Designing a minibinder against a Pseudomonas DoxX family protein

The target is a DoxX family protein from Pseudomonas.

Target sequence: MFSSEMFNLAGRVLVTGYFLWATAFNLKAREEHQMHFASLGLPLAMLWHPLGLALQCSGAILLLIDRTAIWGGFMLIGFTLCADMLYHRFWSIDDPQERTNQKLCLYEHLALCGGMLGLMAPHF

Starting binder sequence: SEMLIMLYVLLGALKFMRDYLEEDLEKFRKEKAENPDDDDEELDKNIEELEYLIDVLEKLIVEVEKMIRIEIAHQ

Backbone model:
């Protein structure tokens, strides 16, 4: 028999799996991300990529654990929104096709954040 | 306990970040050693920043390890 607890856990497993995959993918693209952060002119530029990876991975692990799921969810939402402000600035893009691609990515990330809020709700 | 879970995850994150930056530091130090006659202020600045960040991370790791021992002793 399916229960709300089983659906909640399955959703958290899928979201955690996605973020762990994304962490590995972004680690493999290390030099690209290091160059991007350097181009932004942020202080301590070399820290931001490993900090982002650590936050993404840690949040994904915490989301999977019932007792810490709320904290994992907030960490992943915070990570996703910050990454969007740094990587998906579609309002600054001149090429129409690239602008549309980045806007779509941002909207998908907002929908993901909404889904994560739903997954967190029973753990309050 | 929730506190132990959070402390172990934090410890893992700090160790990952330290190891990551140590790889970057090794690369920059190798570049400097291979080009000893170059006066590269940007390279020197990057090395100094990495050395500082790694030192901070190592100190934080020690503090978190201490907090874990205290938390286990209170269980």
């Amino acid at each position: 028999m399916f229960s709300s607890e089983m659906f909640n856990l399955a959703g958290r497993v899928l979201v955690t799996g996605y973020f762990l995959w994304a962490t590995a993918f972004n680690l493999k693209a290390r030099e690209e991300h290091q160059m991007h952060f350097a181009s932004l002119g942020l202080p301590l530029a070399m820290l931001w990529h490993p900090l982002g990876l650590a936050l993404q991975c840690s949040g994904a692990i915490l989301l999977l654990i019932d007792r810490t799921a709320i904290w994992g969810g907030f960490m992943l939402i915070g990570f996703t929104l910050c990454a969007d402000m740094l990587y998906h600035r579609f309002w600054s893009i001149d090429d129409p096709q690239e602008r549309t691609n980045q806007k779509l990515c941002l909207y998908e990330h907002l929908a993901l954040c909404g889904g994560m809020l739903g997954l967190m709700a029973p753990h309050f | 306990s929730e506190m132990l879970i959070m402390l172990y995850v934090l410890l893992g994150a700090l160790k990952f970040m330290r190891d990551y930056l140590e790889e970057d530091l090794e690369k920059f130090r190798k570049e400097k050693a291979e080009n000893p006659d170059d006066d590269d202020e940007e390279l020197d600045k990057n090395i100094e920043e990495l050395e500082y960040l790694i030192d901070v991370l190592e100190k934080l790791i020690v503090e978190v390890e201490k907090m874990i021992r205290i938390e286990i002793a209170h269980q």

All structures and binding effects here are computed rather than measured, and may be mistaken.

1. Q: Where does the M6V, L21F variant stand relative to the starting design? A: Far behind it in predicted binding, so the starting design remains the current lead. In the binder's first helix, Met6 lies against target Leu62 and Thr68, whereas the shorter valine only grazes Thr68. Binder Phe21 presses on target Leu47 and Pro50, which leucine merely brushes, but the binder shifts and its Leu53 leaves target Leu47. The closer local fit may come at a cost elsewhere, though either substitution could be responsible.

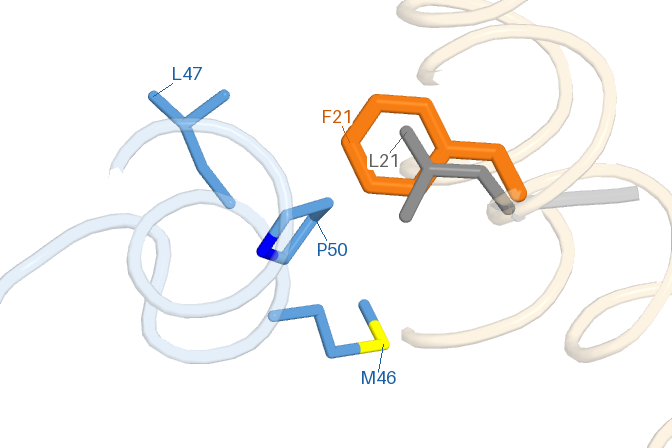
L21F beside target Met46, Leu47 and Pro50, with the old side chain gray, the new one orange and the target's residues blue. Dashes in these pictures mark polar contacts in a single prediction; the discussion ignores those that don't recur across predictions.

2. Q: Does A13F improve the binder's predicted affinity? A: No, predicted affinity drops sharply. Binder Ala13, in the first helix, sits just within reach of target Ala54 and Ser58. With phenylalanine there, no reliable bound arrangement emerges. The helices probably lie too close at this point to admit a rigid aromatic ring.

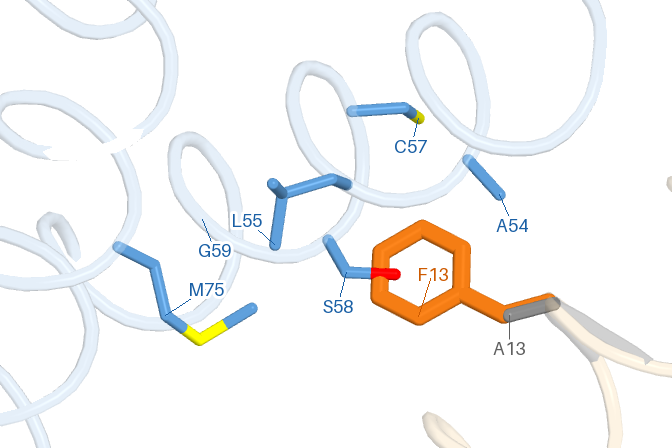
A13F with target Ala54, Leu55, Cys57, Ser58, Gly59 and Met75.

3. Q: What is the expected outcome of V9A with E23L? A: Binding is likely to be greatly impaired. In the current lead, binder Val9 rests on target Ser58 and Leu62, and binder Glu23 forms a salt bridge with target Arg30. The variant cannot be placed on the target with confidence. It gives up both hydrophobic bulk and a complementary charge, and either loss could matter.

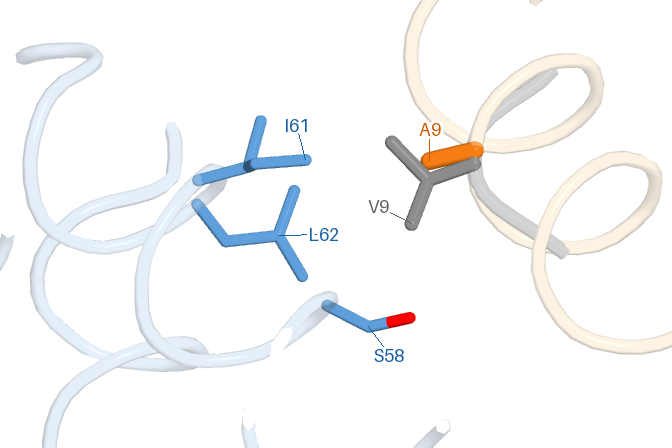
V9A with target Ser58, Ile61 and Leu62.

4. Q: Would the K15E, E49D variant outcompete the current lead? A: Yes, it is predicted to, and both substitutions are carried forward. Binder position 15 has no lasting contact with the target, whichever charge it bears. In the second helix, Glu49 lies against target Met46, while the shorter Asp49 meets Leu44 in a target loop. That may be a better fit, but an indirect effect of the charge reversal at position 15 is also possible.

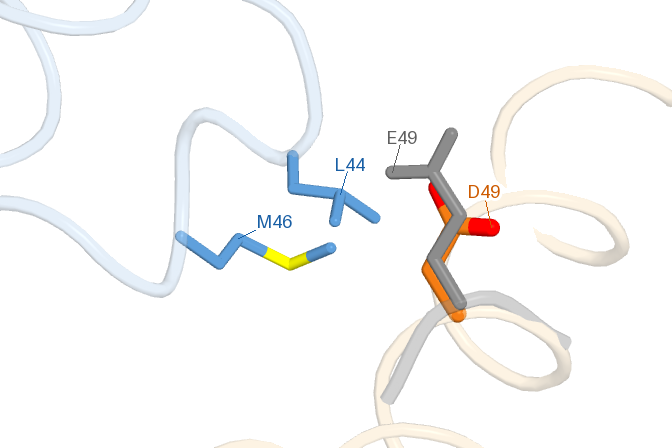
E49D with target Leu44 and Met46.

5. Q: How do L21Y and F28K affect recognition of the target? A: Modelled recognition suffers. Binder Leu21 rests on target Pro50; tyrosine keeps that contact, reaches target Arg30 and hydrogen-bonds to target His49. Binder Lys28 trades phenylalanine's slight touch on target Met46 for a salt bridge with target Glu31. The binder also moves: its Ile5 and Val9 find new partners, but Ile5, Met6 and Phe16 lose target Ile65, Thr68 and Pro50, respectively. The new polar bonds apparently do not repay the disturbed packing.

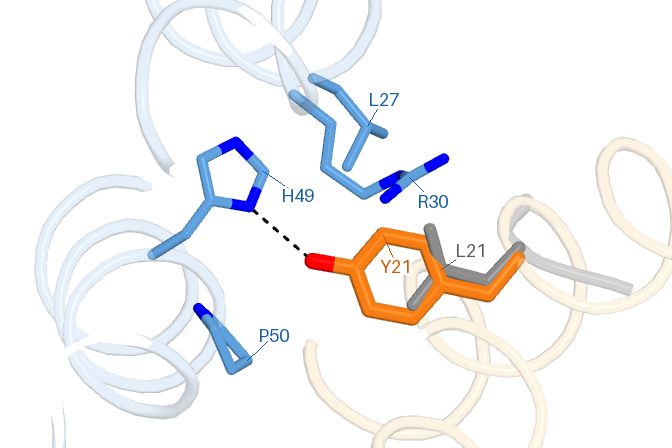
L21Y with target Leu27, Arg30, His49 and Pro50.

6. Q: Where does the A13W, L53S variant stand against the current lead? A: Far behind in predicted binding, with no dependable placement on the target. Tryptophan puts the largest side chain where binder Ala13 skims target Ala54 and Ser58. Serine takes away the hydrophobic side chain with which binder Leu53 covers target Leu44 and Leu47. Crowding at position 13 would agree with A13F, but the lost leucine may contribute too.

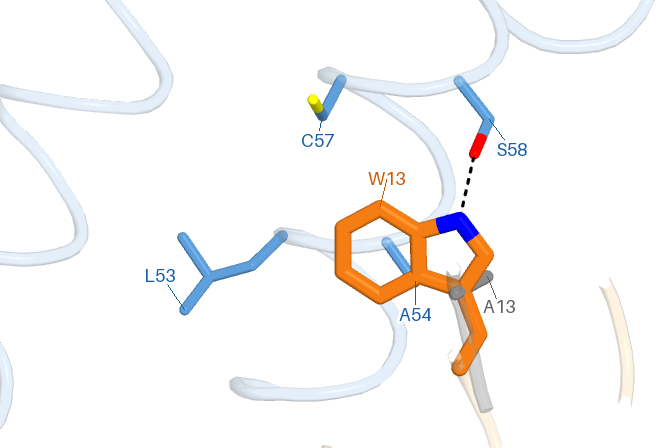
A13W with target Leu53, Ala54, Cys57 and Ser58.

7. Q: Do V62P and E63K improve predicted affinity? A: Yes, predicted affinity improves, and this variant becomes the current lead. Both positions belong to the binder's second helix, and neither holds a steady contact with the target before or after. Elsewhere, binder Ile5 gains contact with target Thr68. Proline tends to bend or break helices, and E63K reverses a charge, so a subtle change in the binder's shape is conceivable. The contacts do not establish the cause.

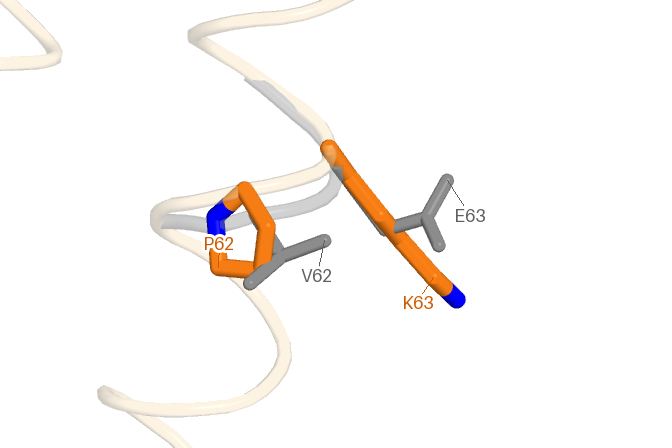
V62P and E63K on the binder, with no target residue near enough to be drawn.

8. Q: What binding outcome is expected from A13S with F16Y? A: A large predicted impairment. Binder Ser13 turns alanine's light touch into a hydrogen bond with target Ser58. Binder Phe16 lies against target Pro50 and Leu53, but Tyr16 retains only Leu53. Both substitutions bring a hydroxyl to a mostly nonpolar surface, where shedding water may cost more than a hydrogen bond returns. Their separate effects are unknown.

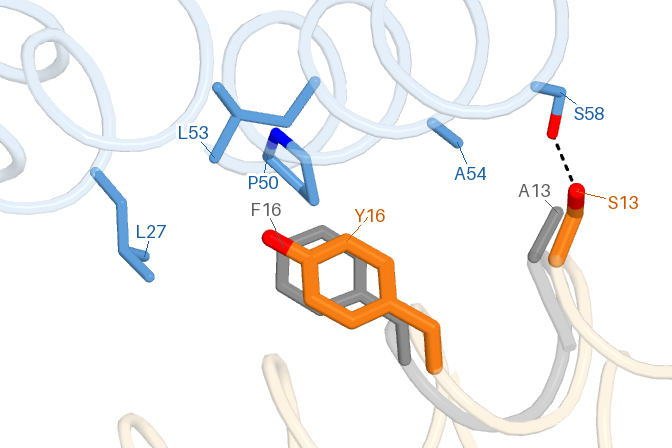
F16Y and A13S with target Leu27, Pro50, Leu53, Ala54 and Ser58.

9. Q: Would the I5T, Y20F variant outcompete the current lead? A: No, it is predicted to lose by a wide margin, and its position on the target is uncertain. Binder Tyr20 nestles among target Leu27, Arg30, Gln34, His49 and Pro50, with hydrogen bonds to Gln34 and His49 and a backbone hydrogen bond with Arg30. Phenylalanine keeps the ring but lacks the hydrogen-bonding hydroxyl. Threonine is smaller and more polar than binder Ile5, which leans on target Ile65 and Thr68. Either change could underlie the loss.

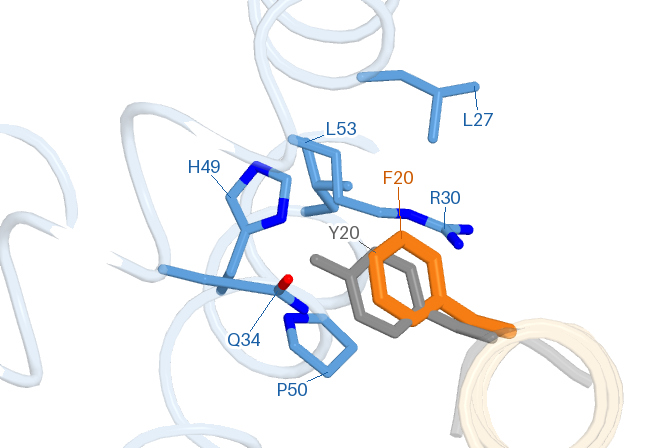
Y20F with target Leu27, Arg30, Gln34, His49, Pro50 and Leu53.

10. Q: What does Y20V do to recognition of the target? A: Predicted recognition suffers badly. Valine offers neither the broad ring nor the hydroxyl that binder Tyr20 presents to the target around Gln34 and His49, and no convincing complex forms in the model. As the only substitution, it shows that this position matters, though it cannot separate the value of the ring from that of the hydrogen bonds.

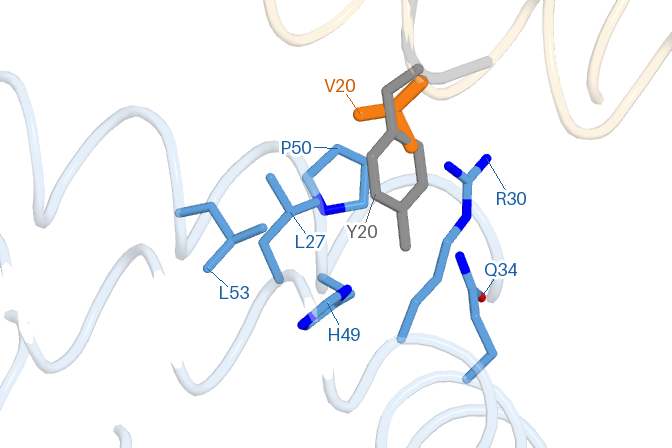
Y20V with target Leu27, Arg30, Gln34, His49, Pro50 and Leu53.

11. Q: How does the E2L, D24N variant compare with the current lead? A: It falls far behind in computed binding. Binder Glu2 hydrogen-bonds to target Trp71, which a leucine side chain cannot do. Binder Asp24 forms a salt bridge with target Arg30 and a hydrogen bond with target Gln34; asparagine has a similar shape but no charge. The variant has no well-defined bound position, perhaps because polar anchors weaken at both ends of the interface.

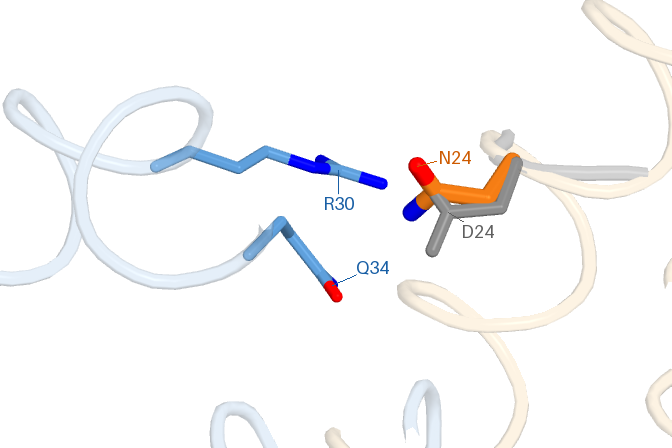
D24N with target Arg30 and Gln34.

12. Q: Do F16Y and L53F raise predicted affinity? A: No, predicted affinity drops steeply. Binder Tyr16 keeps target Pro50 and Leu53 and adds Ala54, while binder Phe53 keeps target Leu47 and adds Leu44. However, binder Met17 loses target Pro50, and binder Asp49 loses target Leu44. The larger side chains may gain their contacts at their neighbours' expense. F16Y also appears in variant 8, which makes it suspect, but neither variant isolates it.

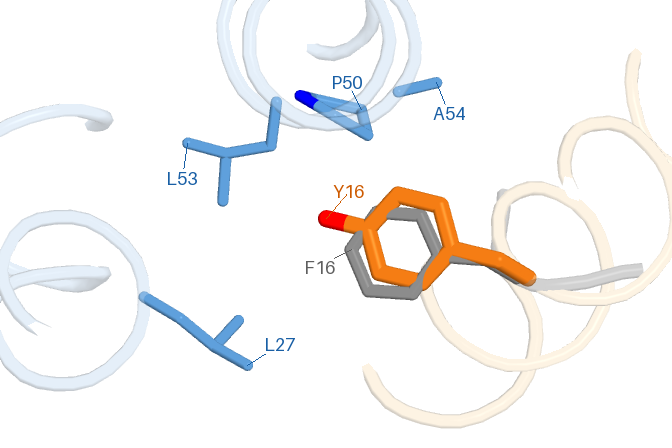
F16Y with target Leu27, Pro50, Leu53 and Ala54.

13. Q: What is the expected outcome of A13E? A: Binding is likely impaired relative to the current lead. Binder Glu13 presses on target Ala54 and Ser58, which alanine only skims, and hydrogen-bonds to Ser58. In exchange, binder Val9 loses target Ser58 and binder Met17 loses target Ala54. Flexible glutamate seems easier to accommodate than an aromatic ring, yet it probably still crowds its neighbours and partly buries a charge.

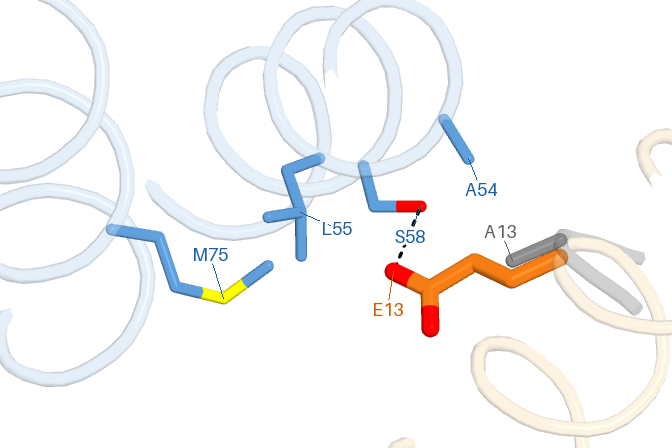
A13E with target Ala54, Leu55, Ser58 and Met75.

14. Q: Would A13E combined with D24E outcompete the current lead? A: No, it is expected to lose heavily, and no trustworthy bound arrangement is found. Glutamate preserves the charge of binder Asp24 but lengthens the side chain that meets target Arg30 and Gln34. Because the pair fares worse than A13E alone, D24E appears to add harm, at least in this combination. Reach may matter here as well as charge.

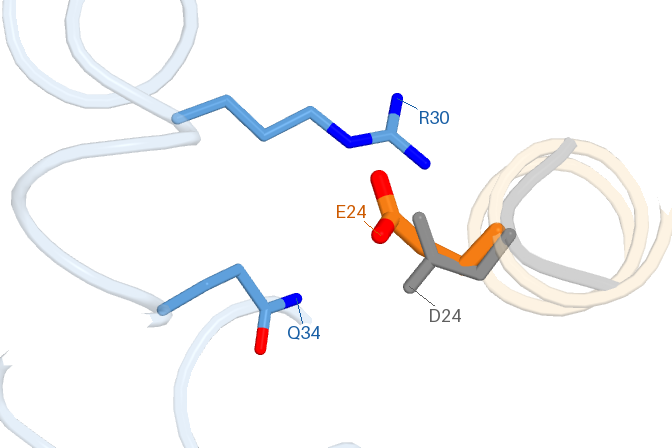
D24E with target Arg30 and Gln34.

15. Q: How does recognition change with M6I and D24E? A: It suffers greatly in the prediction, which leaves the binder's placement unresolved. Binder Met6 stretches across target Leu62, Thr68 and Trp71. Isoleucine, like the valine tried earlier, branches near the backbone and may be unable to span that patch. D24E again alters the binder's reach toward target Arg30 and Gln34, so the loss cannot be assigned to position 6 alone.

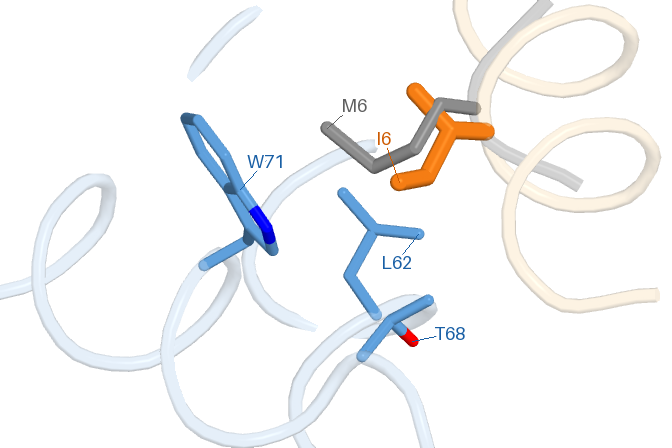
M6I with target Leu62, Thr68 and Trp71.

16. Q: Where does the E2D, F16L variant stand relative to the current lead? A: Far behind it in predicted binding. Binder Asp2 exchanges glutamate's hydrogen bond to target Trp71 for a salt bridge with Arg67 in a target loop. Binder Leu16 meets target Ala54 instead of Pro50 and Leu53, while binder Tyr20 picks up target Leu53. The new salt bridge apparently cannot make up for the missing ring, the lost hydrogen bond, or both.

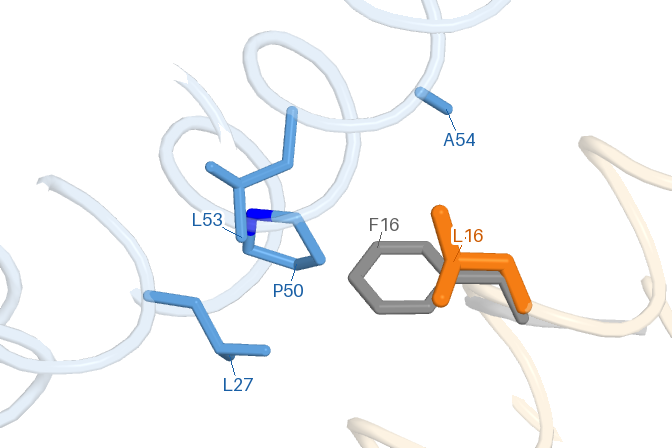
F16L with target Leu27, Pro50, Leu53 and Ala54.

17. Q: Does L50T improve predicted affinity? A: Yes, predicted affinity improves, and the substitution is kept. In the second helix, binder Leu50 lies against target Met46, which the smaller threonine hardly reaches. Binder Asn46 also lets go of target Met46, but binder Leu21 and Asp24 now close onto it, and binder Phe16 gains target Ala54. Trimming the second helix may let the first settle more snugly against the target.

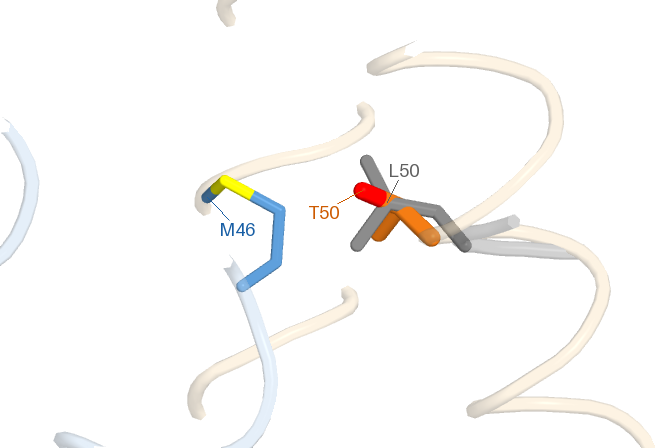
L50T with target Met46.

The best design overall carries K15E, E49D, L50T, V62P and E63K. It is predicted to bind far better than the starting design, and its interface is modelled with confidence.

Final binder sequence: SEMLIMLYVLLGALEFMRDYLEEDLEKFRKEKAENPDDDDEELDKNIEDTEYLIDVLEKLIPKVEKMIRIEIAHQ

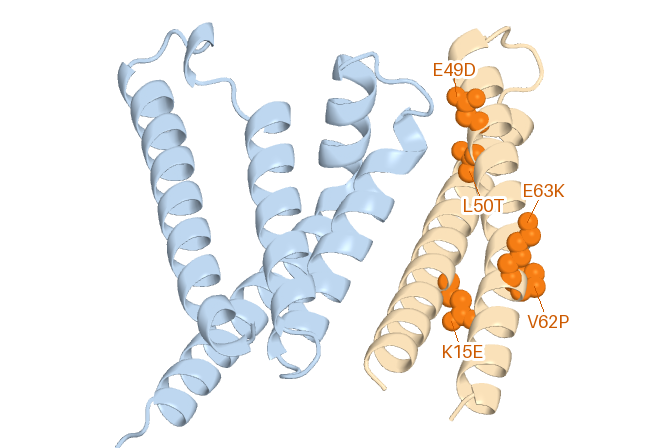
The whole final complex, with the target pale blue, the binder pale orange and the side chains that differ from the start as orange spheres.

The predictions favor a binder whose first helix lays a hydrophobic stripe along the target. Binder Ile5, Met6 and Val9 cover the area around target Leu62 and Thr68, while binder Phe16, Met17 and Leu21 gather around target Pro50. Binder position 20 is best served by tyrosine, whose ring fills space while its hydroxyl can bond to target Gln34 and His49. Acidic binder residues Glu23 and Asp24 complement target Arg30, and binder Glu2 bonds to target Trp71. At binder position 13, small, nonpolar alanine fares best. Single substitutions support the choices at 13 and 20; the others rest on modelled contacts and, where tested, paired changes.

On the second helix, the predictions favor the smaller threonine at position 50, and the best design has Asp49 and Leu53 against target Leu44. Every improvement comes from changes on this helix or away from the interface. The changes to avoid are bulk at position 13 and loss of Tyr20, and, less certainly, branched replacements for Met6, replacements for Phe16, aromatic rings at position 21 and any change to the length or charge of Asp24. A new hydrogen bond or salt bridge is not enough to improve predicted binding here when the surrounding packing is disturbed.